# A minibinder against a Bradyrhizobium DUF3658 domain-containing protein

Target sequence: MDRERAAELKKRLRNVGRALDRAVIATKGIDKVECDALLEHLTKACAIVYGKLFDIYDQHPELKPRPKPPRISSTLTWDEVSLSRSVSVTELDRIIFSVMERQWRKMMMIVGQAFVECTDIGLAINSETIAARIQALASAGHFESQGDLRYWGNSMIRLKD

Starting binder: MEIEKIIIRIIARTSEDLDDLLYGMGKFIKKYLEKLSKEEKDELFEEAFDTWQEVKDDDDDDD

Structure prediction before any mutation:
Amino acid sequence: MDRERAAELKKRLRNVGRALDRAVIATKGIDKVECDALLEHLTKACAIVYGKLFDIYDQHPELKPRPKPPRISSTLTWDEVSLSRSVSVTELDRIIFSVMERQWRKMMMIVGQAFVECTDIGLAINSETIAARIQALASAGHFESQGDLRYWGNSMIRLKD
Amino acid sequence: MEIEKIIIRIIARTSEDLDDLLYGMGKFIKKYLEKLSKEEKDELFEEAFDTWQEVKDDDDDDD
Repeated sequence: MDRERAAELKKRLRNVGRALDRAVIATKGIDKVECDALLEHLTKACAIVYGKLFDIYDQHPELKPRPKPPRISSTLTWDEVSLSRSVSVTELDRIIFSVMERQWRKMMMIVGQAFVECTDIGLAINSETIAARIQALASAGHFESQGDLRYWGNSMIRLKD
Repeated sequence: MEIEKIIIRIIARTSEDLDDLLYGMGKFIKKYLEKLSKEEKDELFEEAFDTWQEVKDDDDDDD
């Protein structure tokens, strides 16, 4: 398929994909039995549309969307955190260190891994609070960082030597 | 890896906030994709996050 036809098809498929996304979101407000059946069909339609978009991007890499500018994921600092009495800072730190590695990892990945572990053991803490603690530990000299840790997708972090 | 990328994009497009996104992605990778390398897991998380931000902004249009 030549570039001009691929560009037009990409534009039309992106519009269809966005409409399907809105339909998927809309199903969250309807009856559960009816929702489950409709969501199964909408999910298959999404997979077909985005699959074709990926095929176009593979053949015409110049048509891929440009990356969006970085965005601050959270501005919460540890000084601003008010923890429930049931949340142990020692236990939170243990979990954070358990997912940290000596190789560079994206901040997003470390926050995500820590959040899953916290949630799985019933520690009632959100991802922004976990990120604030990671930043405090880095400032205390436990971690090395690359980039601004408030940008979870555009910063890196690792254990200090 | 193509089907996994499609599934994570659906998770991203249906997540209401960062907690939903991180939990859904972490559970999916942990339950179904544990054998992936750390680099492959990072790539999937990055793609899910980019997709989630695209949906929230919806300003990446190639008119």

The site on this DUF3658 protein had two main parts. Helix 1 of the 63-residue binder lay against a largely hydrophobic patch around target Ala47, Tyr50 and Phe54. Helices 2 and 3 covered another, formed by target Met108, Met109, Gly112, Phe115 and Val116 and rimmed with charged residues. All structures and outcomes here were computed, not measured.

Each trial made substitutions in the reference, the best binder up to that point.

## Helices 2 and 3 along the charged rim

Trial 1 combined Ile29 to Gly with Lys38 to Glu. Ile29 had no stable target contact, while Lys38 formed a salt bridge with target Glu101 and lay against Arg105. Introduced into the binder, the pair compromised predicted affinity. The complex could not be modelled reliably, but glycine may have destabilized helix 2, and glutamate would have faced a like charge at target Glu101.

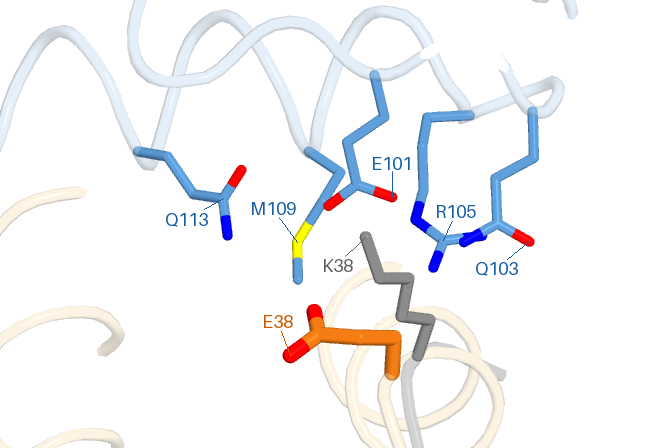
Lys38 to Glu, with the old side chain gray, the new one orange, and target Glu101, Gln103, Arg105, Met109 and Gln113 blue. Dashes in these pictures mark polar contacts in a single prediction; some don't hold up in repeat predictions, and the text doesn't count them.

Trial 2 changed Asp42, a salt-bridge partner of target Arg105, to Asn. The computed verdict was neutral. The amide gave up the ion pair and rested on target Met109, suggesting that the charge was dispensable.

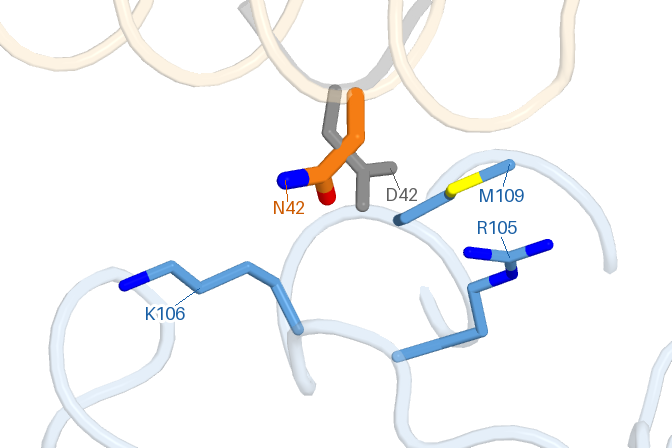
Asp42 to Asn beside target Arg105, Lys106 and Met109.

Trial 3 changed Tyr23 to Gln, Lys38 to Pro and Asp57 to Ser. Tyr23 lay across target Phe115, Val116 and Thr119 and hydrogen-bonded to Asp120; the other two paired with target Glu101 and Arg71, respectively. The variant was predicted to keep the reference's affinity. Gln23 only grazed target Phe115, Ser57 brushed target Lys68, and Pro38 had no lasting partner. Binder Leu22 gained packing against target Phe115, perhaps compensating in part.

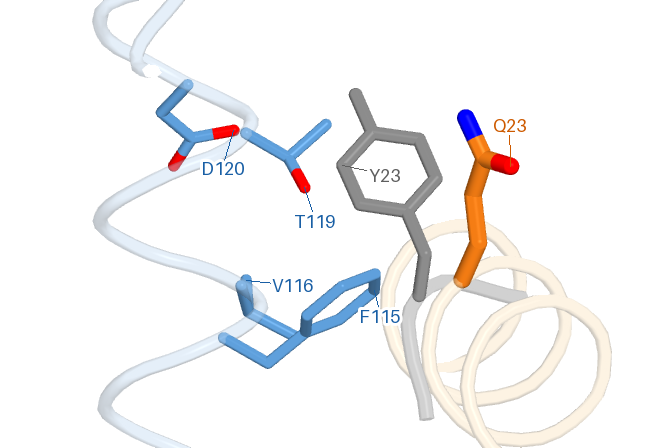
Tyr23 to Gln beside target Phe115, Val116, Thr119 and Asp120.

Trial 4 paired Asp19 to Met with Asp42 to Glu. Asp19 sat against target Phe115 and Asn126 and hydrogen-bonded to both the backbone and side chain of Ser127; binder Asp42 bridged to target Arg105. Judged against the reference, the pair diminished predicted binding, and no dependable pose emerged. Methionine cannot reproduce a carboxylate's hydrogen bonds, a plausible cause, although neither substitution was tested alone.

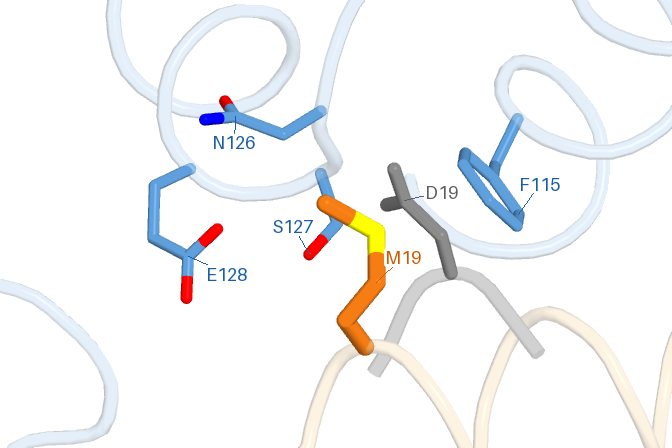
Asp19 to Met beside target Phe115, Asn126, Ser127 and Glu128.

## Helix 1, the following loop and helix 2

Trial 5 changed Arg9 to Thr and Glu16 to Leu. Arg9 leaned on target Phe54, and Glu16, in the loop, just reached target Lys28. Owing to these substitutions, the modelled complex strengthened greatly, and the variant became the reference. Thr9 met both target Tyr50 and Phe54, while Leu16 found target Ile25. Binder Lys5 and Ile10 added packing against those aromatics, though binder Lys30 lost its bridge to target Asp120. Better coverage of nonpolar surface probably explained the joint gain.

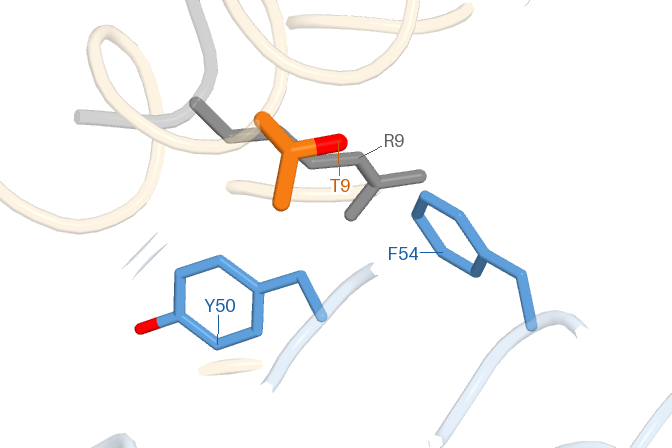
Arg9 to Thr beside target Tyr50 and Phe54.

Trial 6 changed Leu16 to Ile and Lys27 to Val. Leu16 touched target Ile25, and Lys27 reached across target Val116 to pair with Asp120. As a result, predicted affinity was neither gained nor lost. Ile16 lost the loop contact, Val27 merely skimmed target Val116, and binder Tyr23 lost its hydrogen bond. Binder Lys30 resumed its bridge to target Asp120, possibly standing in for the missing lysine.

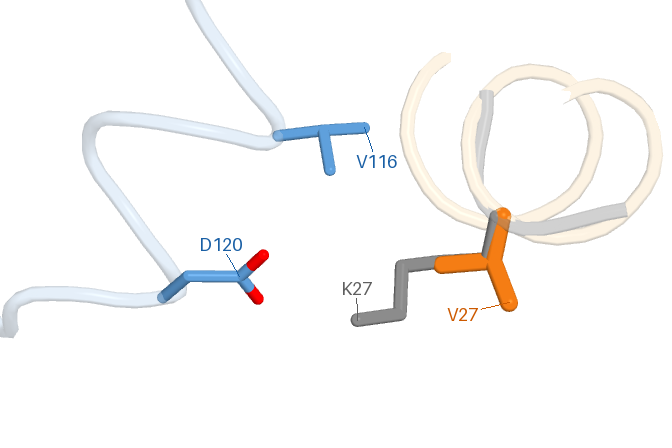
Lys27 to Val beside target Val116 and Asp120.

## The methionine patch and the acidic tail

Trial 7 combined Leu18 to Asn, Lys27 to Tyr and Phe45 to Leu. Leu18 contacted target Trp152, Lys27 engaged target Val116 and Asp120, and Phe45 covered target Met108 and Met109. Introduced together, they severely compromised predicted affinity and left the binding geometry uncertain. A polar amide against tryptophan and a smaller side chain over the methionines could both have eroded hydrophobic packing, and tyrosine could not keep the salt bridge.

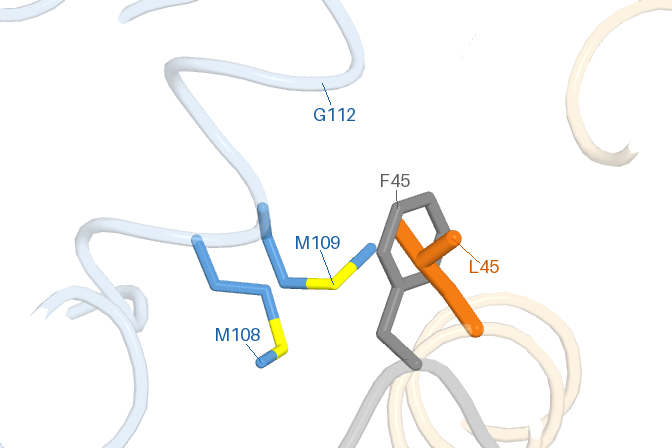
Phe45 to Leu beside target Met108, Met109 and Gly112.

Trial 8 changed Asp59, in glancing contact with target Arg18 and Arg22, to Tyr. The prediction came back neutral. The ring found no stable partner, consistent with a peripheral position.

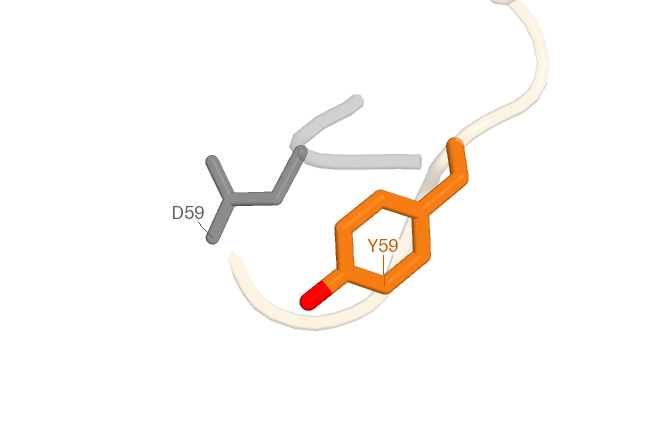
Asp59 to Tyr, with the old binder laid onto the new pose and no target residue near enough to draw.

Trial 9 changed Tyr23 to His and Phe49 to His. Tyr23 covered the surface around target Phe115, and Phe49 rested on target Met108. The variant was predicted to lose much of its affinity and could not be placed with confidence. Histidine is smaller and more polar, probably a poor match for these surfaces. The earlier tolerance of Gln23 cast suspicion on position 49 without isolating it.

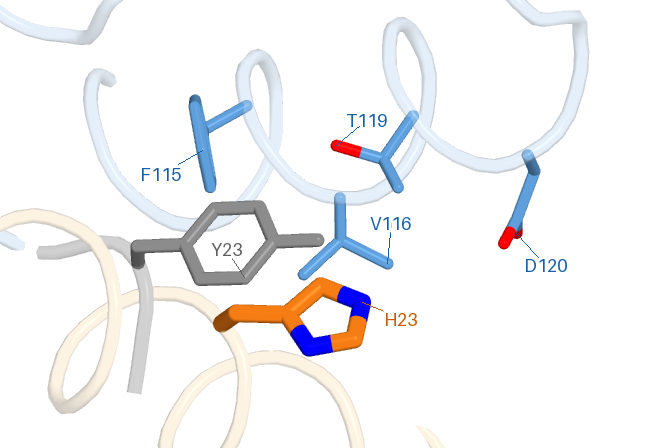
Tyr23 to His beside target Phe115, Val116, Thr119 and Asp120.

## The amino terminus and the interface margins

Trial 10 changed Glu2 to Lys. Glu2 had no persistent contact in the reference, although in the starting model it had been near target Asp58. Judged against the reference, the substitution improved predicted binding, and it was carried forward. Lys2 formed a salt bridge with target Asp55, so the gain most likely came from matching this acidic edge with a positive charge.

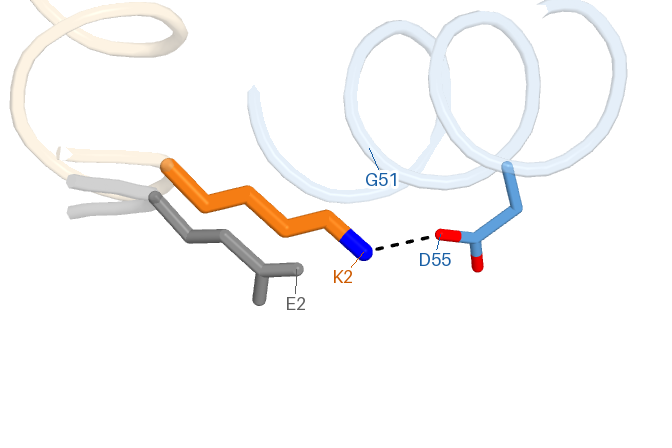
Glu2 to Lys beside target Gly51 and Asp55.

Trial 11 combined Asp17 to Thr, Ile29 to Leu and Glu34 to Pro. Only Ile29 reached the target, lightly, at Met109. With these substitutions, the complex was predicted to hold as before. Leu29 kept that faint contact, and both loop positions remained unengaged.

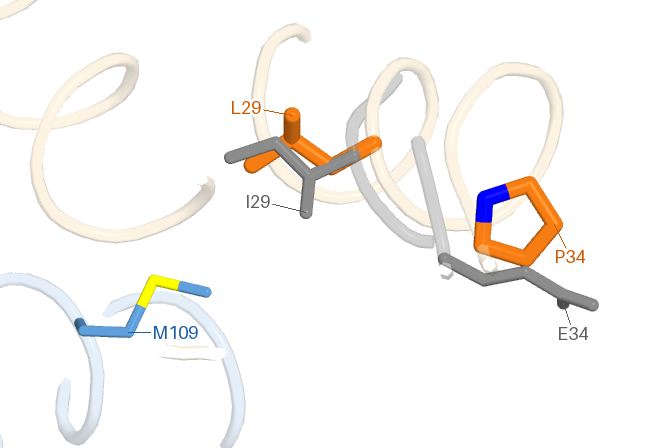
Ile29 to Leu and Glu34 to Pro, with target Met109.

Trial 12 changed Ile8 to Ser, Lys35 to Asp and Trp52 to Phe, all at positions without sustained target contact. As a result, predicted affinity rose, and this became the reference. None of the new residues engaged the target either. Binder Lys27 regained packing against target Val116, but the contacts did not really explain the improvement.

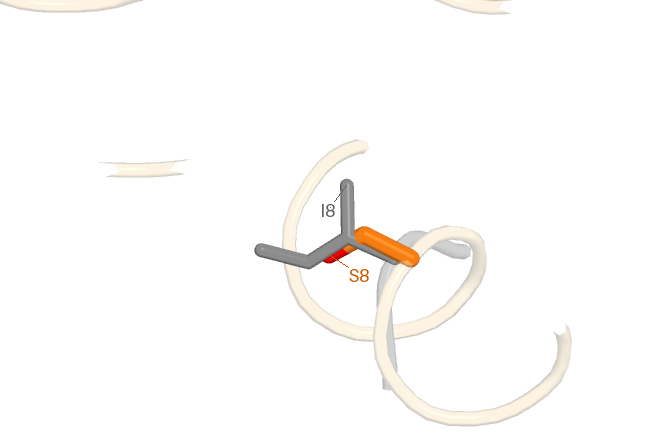
Ile8 to Ser, with no target residue near enough to draw.

## Polar contacts and the turn into helix 3

Trial 13 combined Asp19 to Arg, Lys27 to Arg and Asp42 to Glu. The original residues bonded to target Ser127, Asp120 and Arg105, respectively. Introduced into the binder, the set sharply reduced predicted affinity, leaving no trustworthy pose. Arginine at 19 seemed the likeliest cause, since it replaced a compact hydrogen-bond acceptor with a bulky donor, but Glu42 had also been present in trial 4.

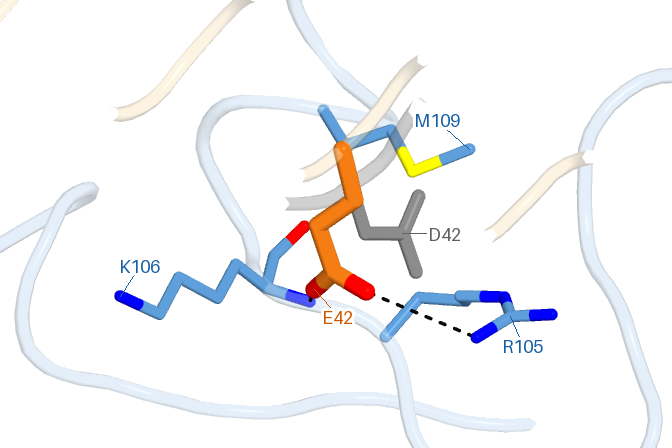
Asp42 to Glu beside target Arg105, Lys106 and Met109.

Trial 14 changed Glu4 to Asp, Lys38 to Arg and Asp59 to Glu. Glu4 had no regular partner, Lys38 lay against target Glu101, Gln103 and Arg105, and Asp59 brushed target Arg22. The computed verdict was no change. Arg38 kept the bridge to target Glu101 without the packing, neither new acid engaged the target, and binder Asp42 stopped resting on target Lys106.

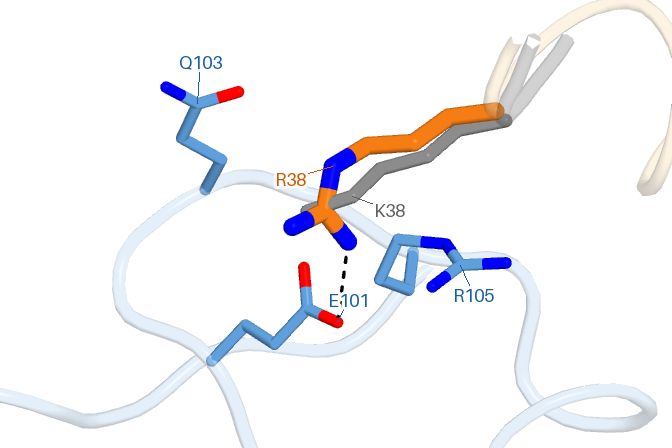
Lys38 to Arg beside target Glu101, Gln103 and Arg105.

Trial 15 paired Glu34 to Pro, at an unengaged loop position, with Lys38 to Arg, at the bridge to target Glu101. The variant was predicted to suffer a large loss of affinity. Pro34 made no lasting contact, and Arg38 kept the bridge, still near the like charge of target Arg105. Binder Leu18 and Phe49 picked up target Ile72, while binder Asp42 again left target Lys106. These shifts hardly accounted for the loss.

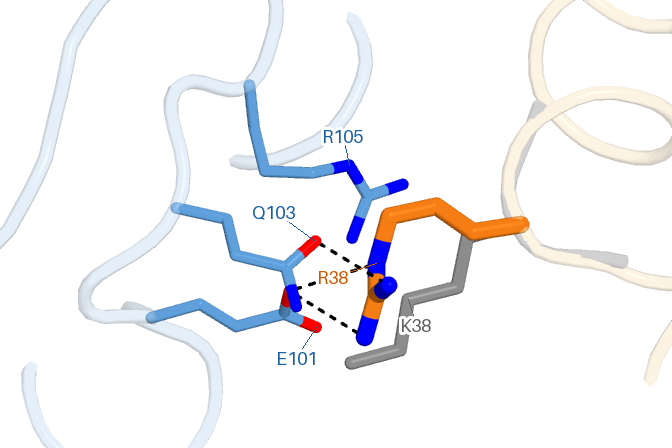
Lys38 to Arg, with target Glu101, Gln103 and Arg105.

Trial 16 tested Glu34 to Pro alone, again with no target contact to lose. Against the reference, it greatly diminished predicted binding. Pro34 stayed unengaged, the contacts with target Ile72 reappeared, and binder Glu46 met target Met108. Proline may have constrained the loop and shifted the helices, but any such penalty depended on context: trial 11 had tolerated it with other substitutions, before neighbouring Lys35 became Asp.

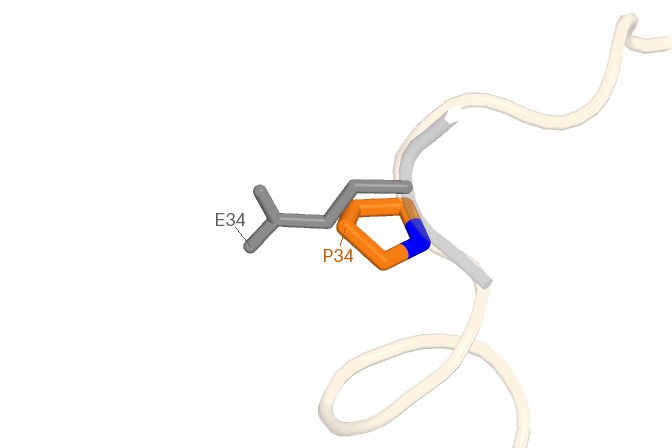
Glu34 to Pro, with no target residue near enough to draw.

Trial 17 combined Asp19 to Glu, Tyr23 to Phe and Glu54 to Asp. The first two hydrogen-bonded to target Ser127 and Asp120, respectively, and Glu54 lay against target Lys68. Owing to these substitutions, the modelled complex weakened greatly, with no reliable arrangement. Because Tyr23 had been replaceable earlier, a reasonable guess was that the extra methylene at 19 misplaced the carboxylate.

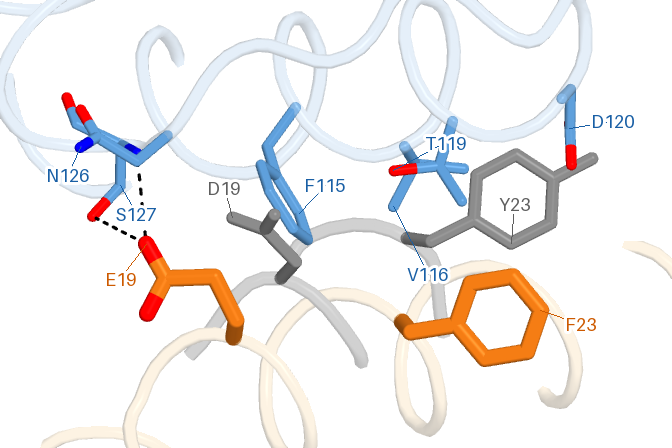
Asp19 to Glu and Tyr23 to Phe beside target Phe115, Val116, Thr119, Asp120, Asn126 and Ser127.

Trial 18 tested Lys38 to Arg alone, where lysine contacted target Glu101, Gln103 and Arg105. As a result, much predicted affinity was lost. Arg38 retained those contacts, but binder Lys27 and Asp42 lost packing against target Val116 and Lys106, respectively. A guanidinium beside target Arg105 may be unfavorable, yet trial 14 had tolerated it, and the contacts did not explain the difference.

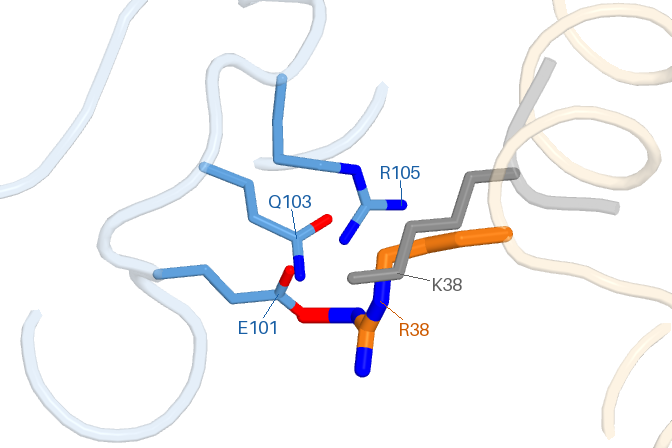
Lys38 to Arg among target Glu101, Gln103 and Arg105.

## The whole interface

The best design came from trial 12 and carried Glu2 to Lys, Ile8 to Ser, Arg9 to Thr, Glu16 to Leu, Lys35 to Asp and Trp52 to Phe. It was predicted to bind far better than the start, with a confidently modelled interface.

Its sequence: MKIEKIISTIIARTSLDLDDLLYGMGKFIKKYLEDLSKEEKDELFEEAFDTFQEVKDDDDDDD

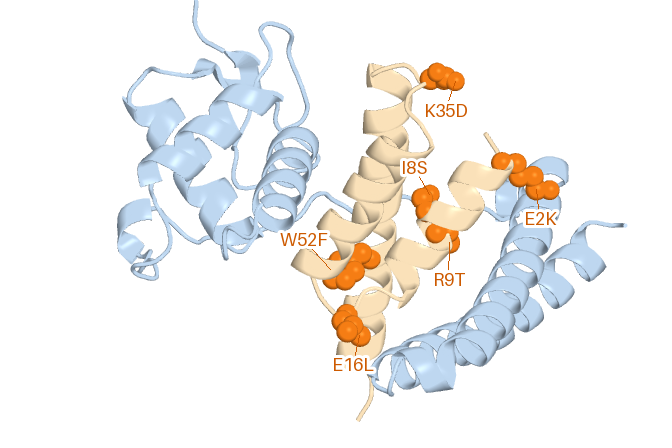
The final complex, with the target pale blue, the binder pale orange, and side chains that differ from the start as orange spheres.

On helix 1, the predictions favor compact side chains, binder Ile6, Thr9 and Ile10, over the patch around target Tyr50 and Phe54. Positive charges flank them, with binder Lys2 meeting target Asp55 and binder Arg13 meeting target Asp21. Leu16 arrived with Thr9, although its own contact did not persist.

On helices 2 and 3, they favor hydrophobic bulk: binder Leu18 on target Trp152, Leu22 on target Gly112, and Phe45 and Phe49 on the target methionines. They also favor a short carboxylate at binder position 19, facing target Ser127. Every variant altering 18, 19, 45 or 49 fared worse, though always alongside other substitutions. Binder Tyr23 and the salt bridges from Lys27, Asp42 and Asp57 were each replaceable in at least one setting.

The predictions argue against shrinking the hydrophobic anchors or making them polar, disturbing Asp19, or combining Gly29 with Glu38. They also disfavor adding Pro34 or Arg38 alone to this binder, even though each was tolerated in another combination.